Q: The target is a GRAM domain-containing protein: MGEPSYSTNPEFDSGPWATISSGMKVLAKRGRLVVADGHLGLFRENGDLINSAPLASVELKKGFTYSLSSIPQLSVGGTKYKVMVSYEHSIEHGLGDQQAKEIQYEENDKLSEVIRRHGGKA

The starting design is a 68-residue minibinder: QPLTEKQKAELLKKIIKVMIRAKEEGFTEKQFEEEKRKIALEVTGDPKSKPAGFFLYKVIFLMIDLVN

The two are predicted to dock like this:
Amino acid sequence: MGEPSYSTNPEFDSGPWATISSGMKVLAKRGRLVVADGHLGLFRENGDLINSAPLASVELKKGFTYSLSSIPQLSVGGTKYKVMVSYEHSIEHGLGDQQAKEIQYEENDKLSEVIRRHGGKA
Amino acid sequence: QPLTEKQKAELLKKIIKVMIRAKEEGFTEKQFEEEKRKIALEVTGDPKSKPAGFFLYKVIFLMIDLVN
């Protein structure tokens, strides 16, 4: 069974652990967020593209709940998503939810930095 | 221990109320985590229940737009 193909040199790659939703709809429980070639892409578990956009047009917003949840809002191609980039990986490997949140804050900081470096808002 | 459907319903109801209070009263992270532990204890008997913690986080994830 072949795996989905992604860029070979990404600046950020969640791996197959990103939970992605829009509104109340979960689009992928273990999808993927990849930053490569100046673009951010959101992908389903099977590799299908959910959306993508040039990084300069991307916004990562840390609203009121961010300090409580570690979950940012991400605007990609004019659509707002909520993304947990690493929580599924952490719980799969036996971590508690507080440890999972701390790792997610770190991953969000990395993602924010990449977005800002390319002219996006984070 | 897997959560029963009754436990899931109670966890859902209680965490939504805590999220509303957290916004209204300006909870710190420590205050919010304490409330989550109280909910887990009240519903499952274990304030450190991993299934409750995971379920509560999932609800927070889905409901975040309603509170923000």

Where do they meet?

A: The binder's third helix lies against target Ile71, Lys82, Met84 and Tyr87, while its second pairs charges with target Asp97 and Lys101. All structures and outcomes here are computed predictions, not laboratory measurements. Each variant is made from the incumbent, the best design so far, and compared with it.

Q: Does tyrosine 57 to tryptophan leave binding unchanged?

A: No, predicted binding goes down. In helix three, Tyr57 hydrogen-bonds to target Ser69, Ser70 and Gln104. Tryptophan yields no reliable pose in this sequence, so the cause is unclear.

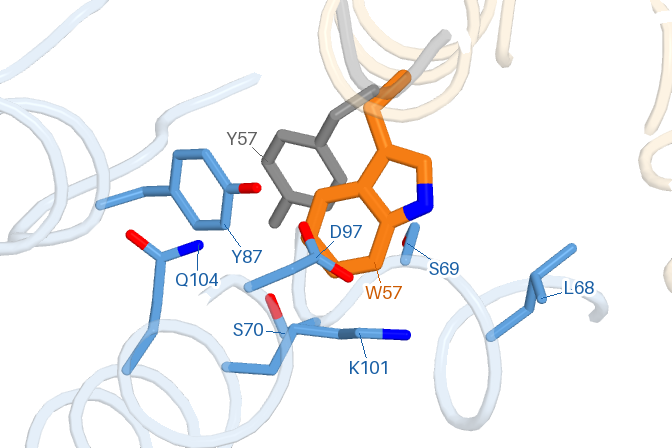
Tyrosine 57 (gray) to tryptophan (orange), with target Ser69, Tyr87 and Gln104 in blue. The close-ups each come from a single predicted structure, whose polar contacts are dashed; the text follows the consensus of the predictions, so the two can differ.

Q: Would aspartate 65 to threonine with asparagine 68 to tyrosine give me a better binder?

A: No, a worse one is predicted. At the binder's end, Asp65 forms a salt bridge with target Lys82, and Asn68 hydrogen-bonds to target Phe64 and Thr65. Losing either could be responsible.

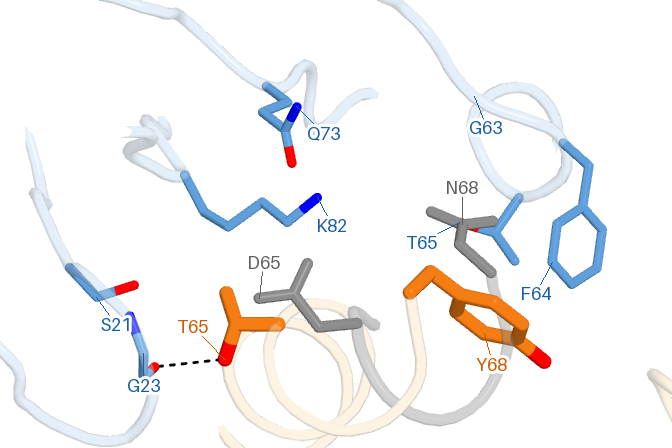
Aspartate 65 to threonine and asparagine 68 to tyrosine, near target Phe64, Thr65 and Lys82.

Q: Which binds more tightly, lysine 58 to tyrosine or the incumbent?

A: The variant, by a large predicted margin, and it becomes the incumbent. Lys58, in helix three, has no lasting partner. Tyrosine rests against target Met84 and hydrogen-bonds to target Glu88, suggesting that a ring suits this partly nonpolar surface.

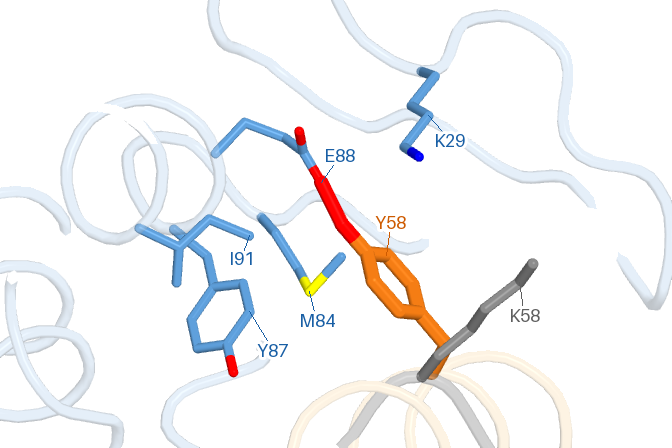
Lysine 58 to tyrosine, near target Met84, Tyr87 and Glu88.

Q: Does leucine 62 to asparagine with asparagine 68 to glutamine compromise recognition?

A: Yes, modelled recognition suffers badly. Binder Leu62 touches target Met24, and binder Asn68 bonds to the target's loop backbone. Added polarity may spoil the first contact, or added length the second.

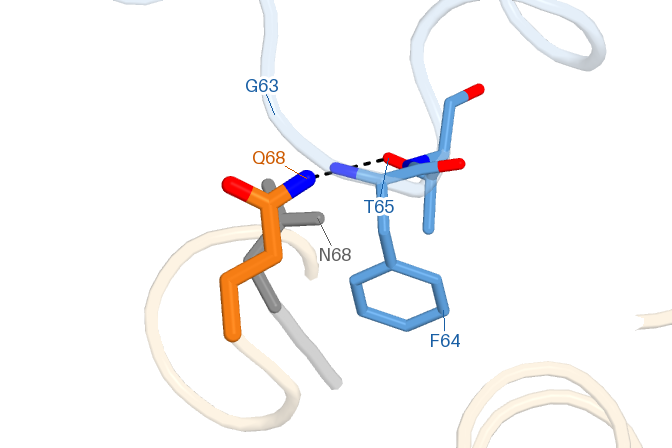
Asparagine 68 to glutamine, beside target Gly63, Phe64 and Thr65.

Q: Is binding unchanged by glutamate 29 to threonine with tyrosine 57 to valine?

A: No, computed binding falls steeply. Glu29, in helix two, pairs with target Lys101, while binder Tyr57 nestles against target Ile71, Met84 and Tyr87. A charge and a ring disappear together, so their effects cannot be separated.

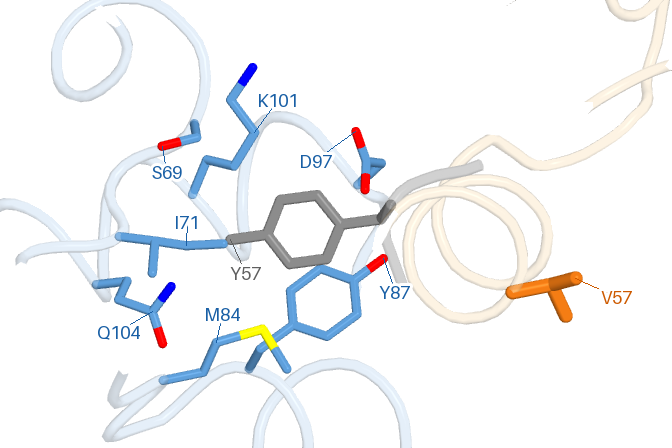
Tyrosine 57 to valine, overlaid on the earlier pose near target Ile71, Met84 and Tyr87.

Q: Would lysine 23 to glutamine make a better binder?

A: No, a far worse one is expected. Both side chains reach target Phe64 from helix one. Elsewhere, binder Tyr57 and Ile64 lose packing against target Ser69 and Ile71 respectively, though that hardly explains so large a drop.

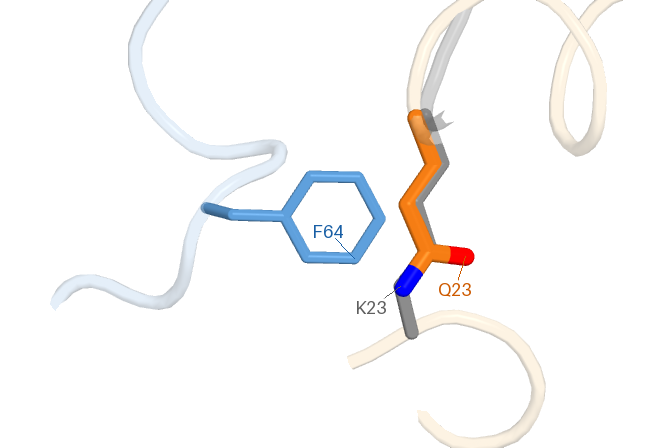
Lysine 23 to glutamine, beside target Phe64.

Q: Compare lysine 36 to methionine with the incumbent: which binds more tightly?

A: The predictions strongly favor the incumbent. Lys36, in helix two, forms a salt bridge with target Asp97. Methionine has similar length but no charge, which probably accounts for the loss.

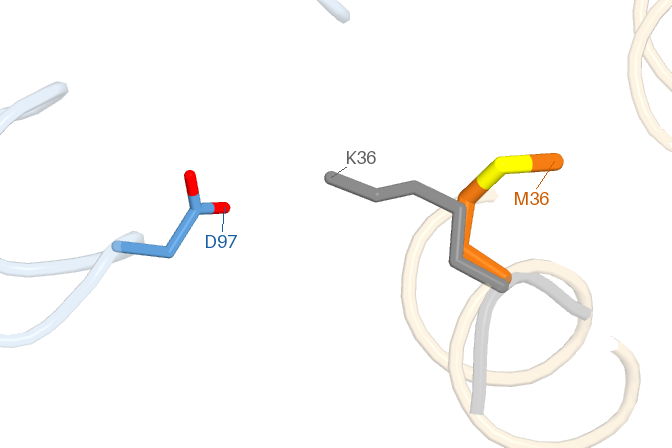
Lysine 36 to methionine, overlaid on the earlier pose beside target Asp97.

Q: Does glutamate 33 to glutamine compromise recognition?

A: Yes, predicted recognition is much poorer. Glu33, also in helix two, lies near target Asp97 and pairs with target Lys101. The attraction to lysine apparently outweighs any repulsion from aspartate.

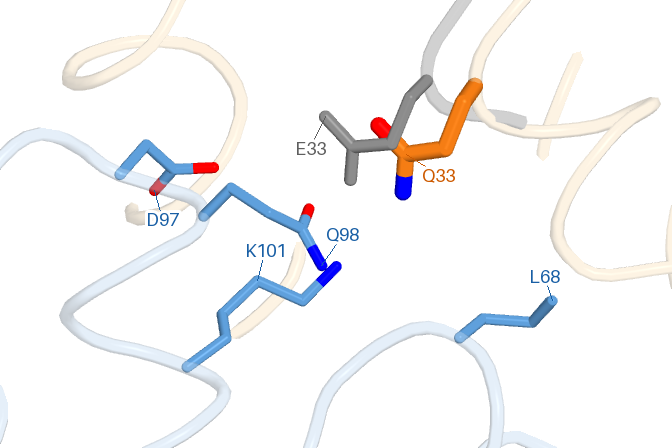
Glutamate 33 to glutamine, near target Asp97 and Lys101.

Q: On the present incumbent, does tyrosine 57 to tryptophan leave binding unchanged?

A: No, predicted binding rises sharply, and the substitution is kept. The larger ring retains the bond to target Ser69's backbone and reaches target Ala100, giving up tyrosine's other hydrogen bonds. Binder Lys50 gains packing against target Leu95 and Gly96, while binder Tyr58 leaves target Met84 and Glu88. Only Tyr58 distinguishes this from the earlier tryptophan variant, so the benefit appears to depend on that neighbor.

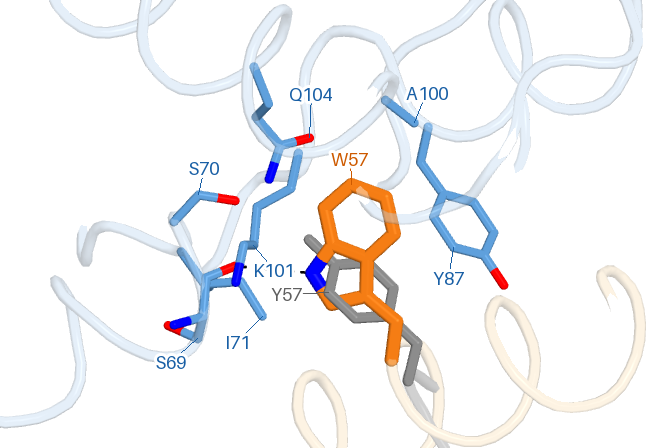
Tyrosine 57 to tryptophan, among target Ser69, Tyr87, Ala100 and Lys101.

Q: Would phenylalanine 32 to histidine give me a better binder?

A: No, a much weaker one is predicted. From helix two, Phe32 leans on target Leu68. A smaller, more polar ring is probably a poor partner for leucine.

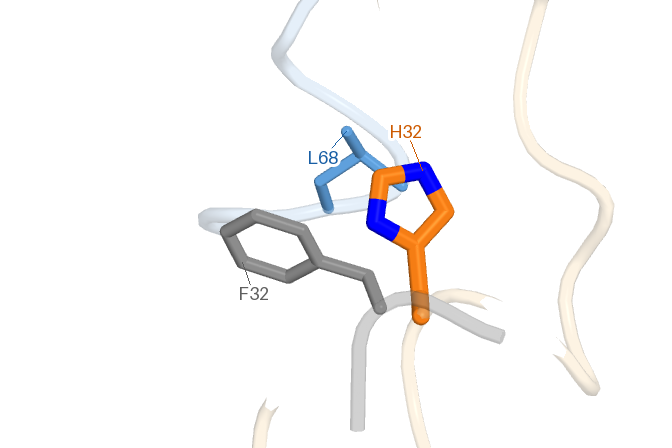
Phenylalanine 32 to histidine, overlaid on the earlier pose beside target Leu68.

Q: Which binds more tightly, phenylalanine 54 to proline or the incumbent?

A: The incumbent, by a wide computed margin. Binder Phe54 sits among target Tyr87, Ile91, Leu95 and Ala100. Proline removes that aromatic bulk and may also distort helix three.

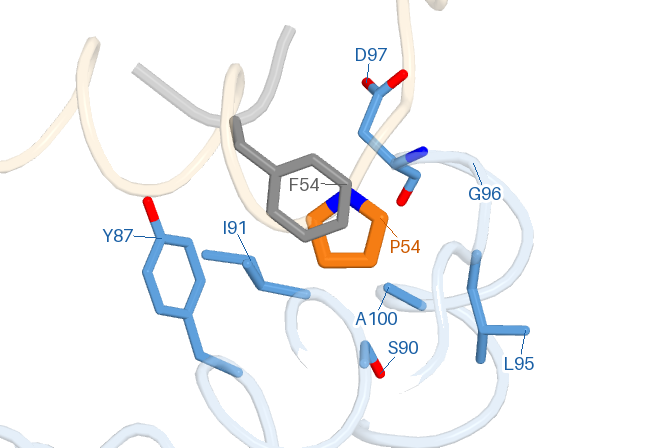
Phenylalanine 54 to proline, overlaid on the earlier pose among target Tyr87, Ile91 and Leu95.

Q: Does lysine 50 to leucine compromise recognition?

A: Yes, severely, according to the prediction. Early in helix three, Lys50 hydrogen-bonds to the backbone of target Gly94 and lies along that loop. Leucine's side chain cannot make this bond, a likely reason for the loss.

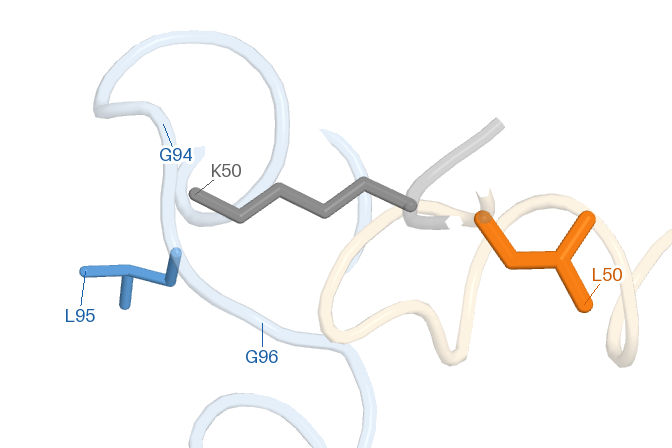
Lysine 50 to leucine, overlaid on the earlier pose near target Gly94, Leu95 and Gly96.

Q: Do threonine 28 to phenylalanine and arginine 37 to tyrosine together leave binding unchanged?

A: No, modelled binding drops greatly. Thr28, in a binder loop, only grazes target Leu68, and Arg37, in helix two, scarcely reaches target Gln98. Such marginal contacts do not explain the result.

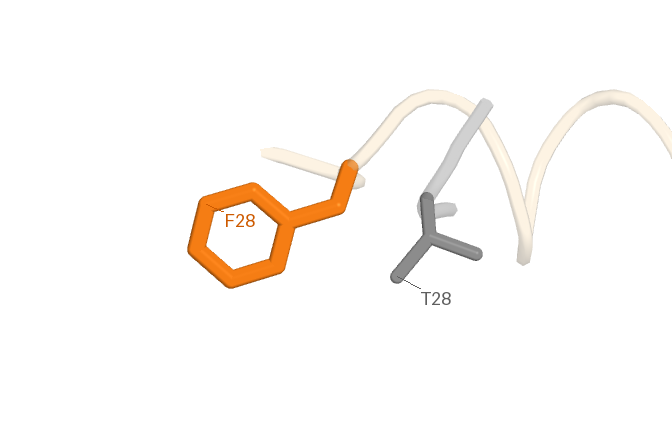
Threonine 28 to phenylalanine, with no target residue close enough to draw.

Q: Would tyrosine 58 to glutamine make a better binder?

A: No, a far worse one is expected. Binder Tyr58 now rests against target Tyr87. Glutamine, like the original lysine, is flexible and polar, which again suggests that the ring matters.

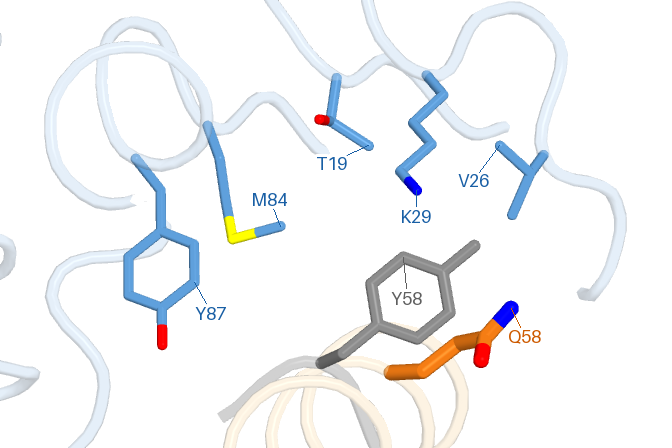
Tyrosine 58 to glutamine, near target Met84 and Tyr87.

Q: Between phenylalanine 54 to leucine and the incumbent, which binds more tightly?

A: The incumbent is predicted to, by far. Leucine keeps target Tyr87 and Ile91 but misses the rest of the pocket, and binder Lys50 and Tyr58 lose packing too. Being nonpolar seems insufficient without phenylalanine's size and shape.

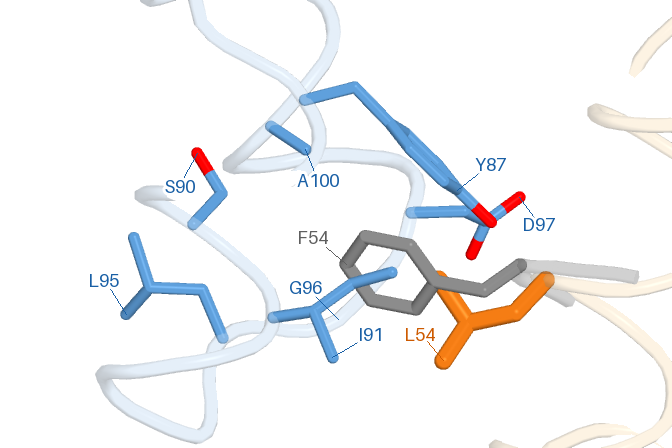
Phenylalanine 54 to leucine, among target Tyr87, Ile91 and Ala100.

Q: Does aspartate 65 to alanine compromise recognition?

A: Yes, computed recognition is far weaker. Alanine cannot form the salt bridge from helix three to target Lys82. The earlier threonine variant also lacks this charge, consistent with a need for an acid here.

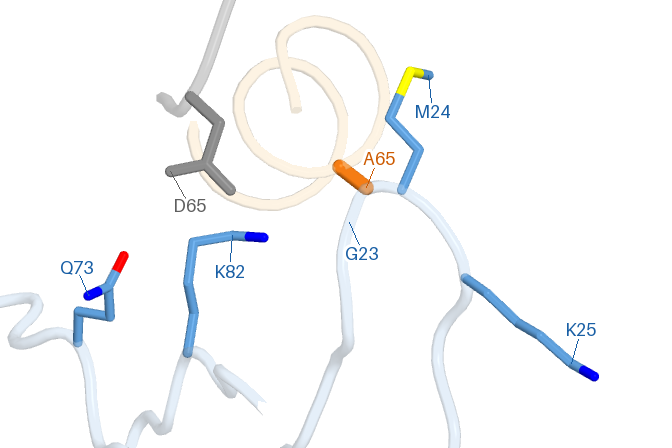
Aspartate 65 to alanine, overlaid on the earlier pose near target Lys82.

Q: Is binding unchanged by leucine 12 to threonine with proline 51 to leucine?

A: No, predicted binding goes up, and both are kept. Neither position, in helices one and three respectively, steadily touches the target before or after. Binder Val67 and Asn68 gain contacts with the target loop from Gly63 to Thr65. The effect looks indirect, and neither substitution can be credited alone.

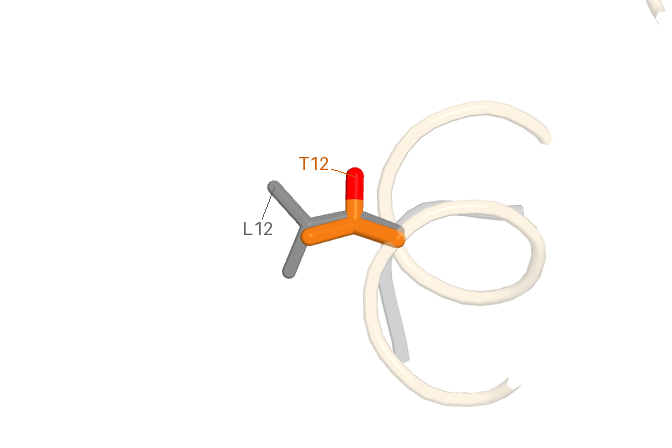
Leucine 12 to threonine, with no target residue near enough to show.

Q: Would phenylalanine 32 to serine give me a better binder?

A: No, a much worse one is predicted. Small, polar serine probably cannot cover target Leu68. As with histidine, the result points to a need for nonpolar bulk.

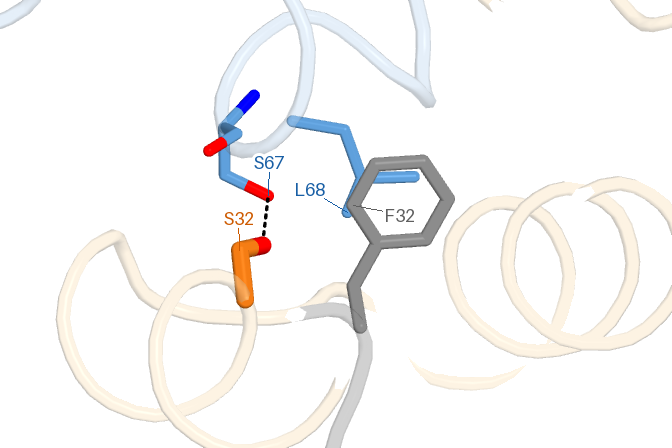
Phenylalanine 32 to serine, near target Ser67 and Leu68.

Q: Which design comes out best?

A: The one combining leucine 12 to threonine, proline 51 to leucine, tyrosine 57 to tryptophan and lysine 58 to tyrosine. It is predicted to bind far better than the start, with a confidently modelled interface.

Its sequence is: QPLTEKQKAELTKKIIKVMIRAKEEGFTEKQFEEEKRKIALEVTGDPKSKLAGFFLWYVIFLMIDLVN

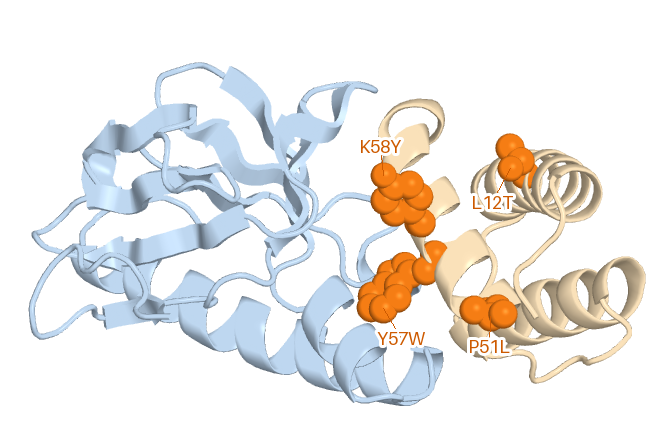
The final complex, with the target pale blue, the binder pale orange and the substituted side chains as orange spheres.

Q: What does this target want from a binder?

A: The predictions favor an aromatic face on helix three: Phe54 in the pocket by target Ile91, and Trp57 together with Tyr58 around target Tyr87. Binder Phe61 also packs broadly on the target's strands, though no variant tests it. On helix two, they favor nonpolar Phe32 against target Leu68.

Around that core, they favor complementary charges: binder Glu33 with target Lys101, binder Lys36 with target Asp97, and binder Asp65 with target Lys82. Lysine is also preferred at binder positions 23 and 50. Binder Glu29, Leu62 and Asn68 change only in paired substitutions, so their individual importance is less certain.

They disfavor neutralizing those salt bridges or trading the aromatic rings for smaller or more polar side chains. They also caution against judging a substitution apart from its neighbors, since tryptophan at 57 is favored only once Tyr58 is present.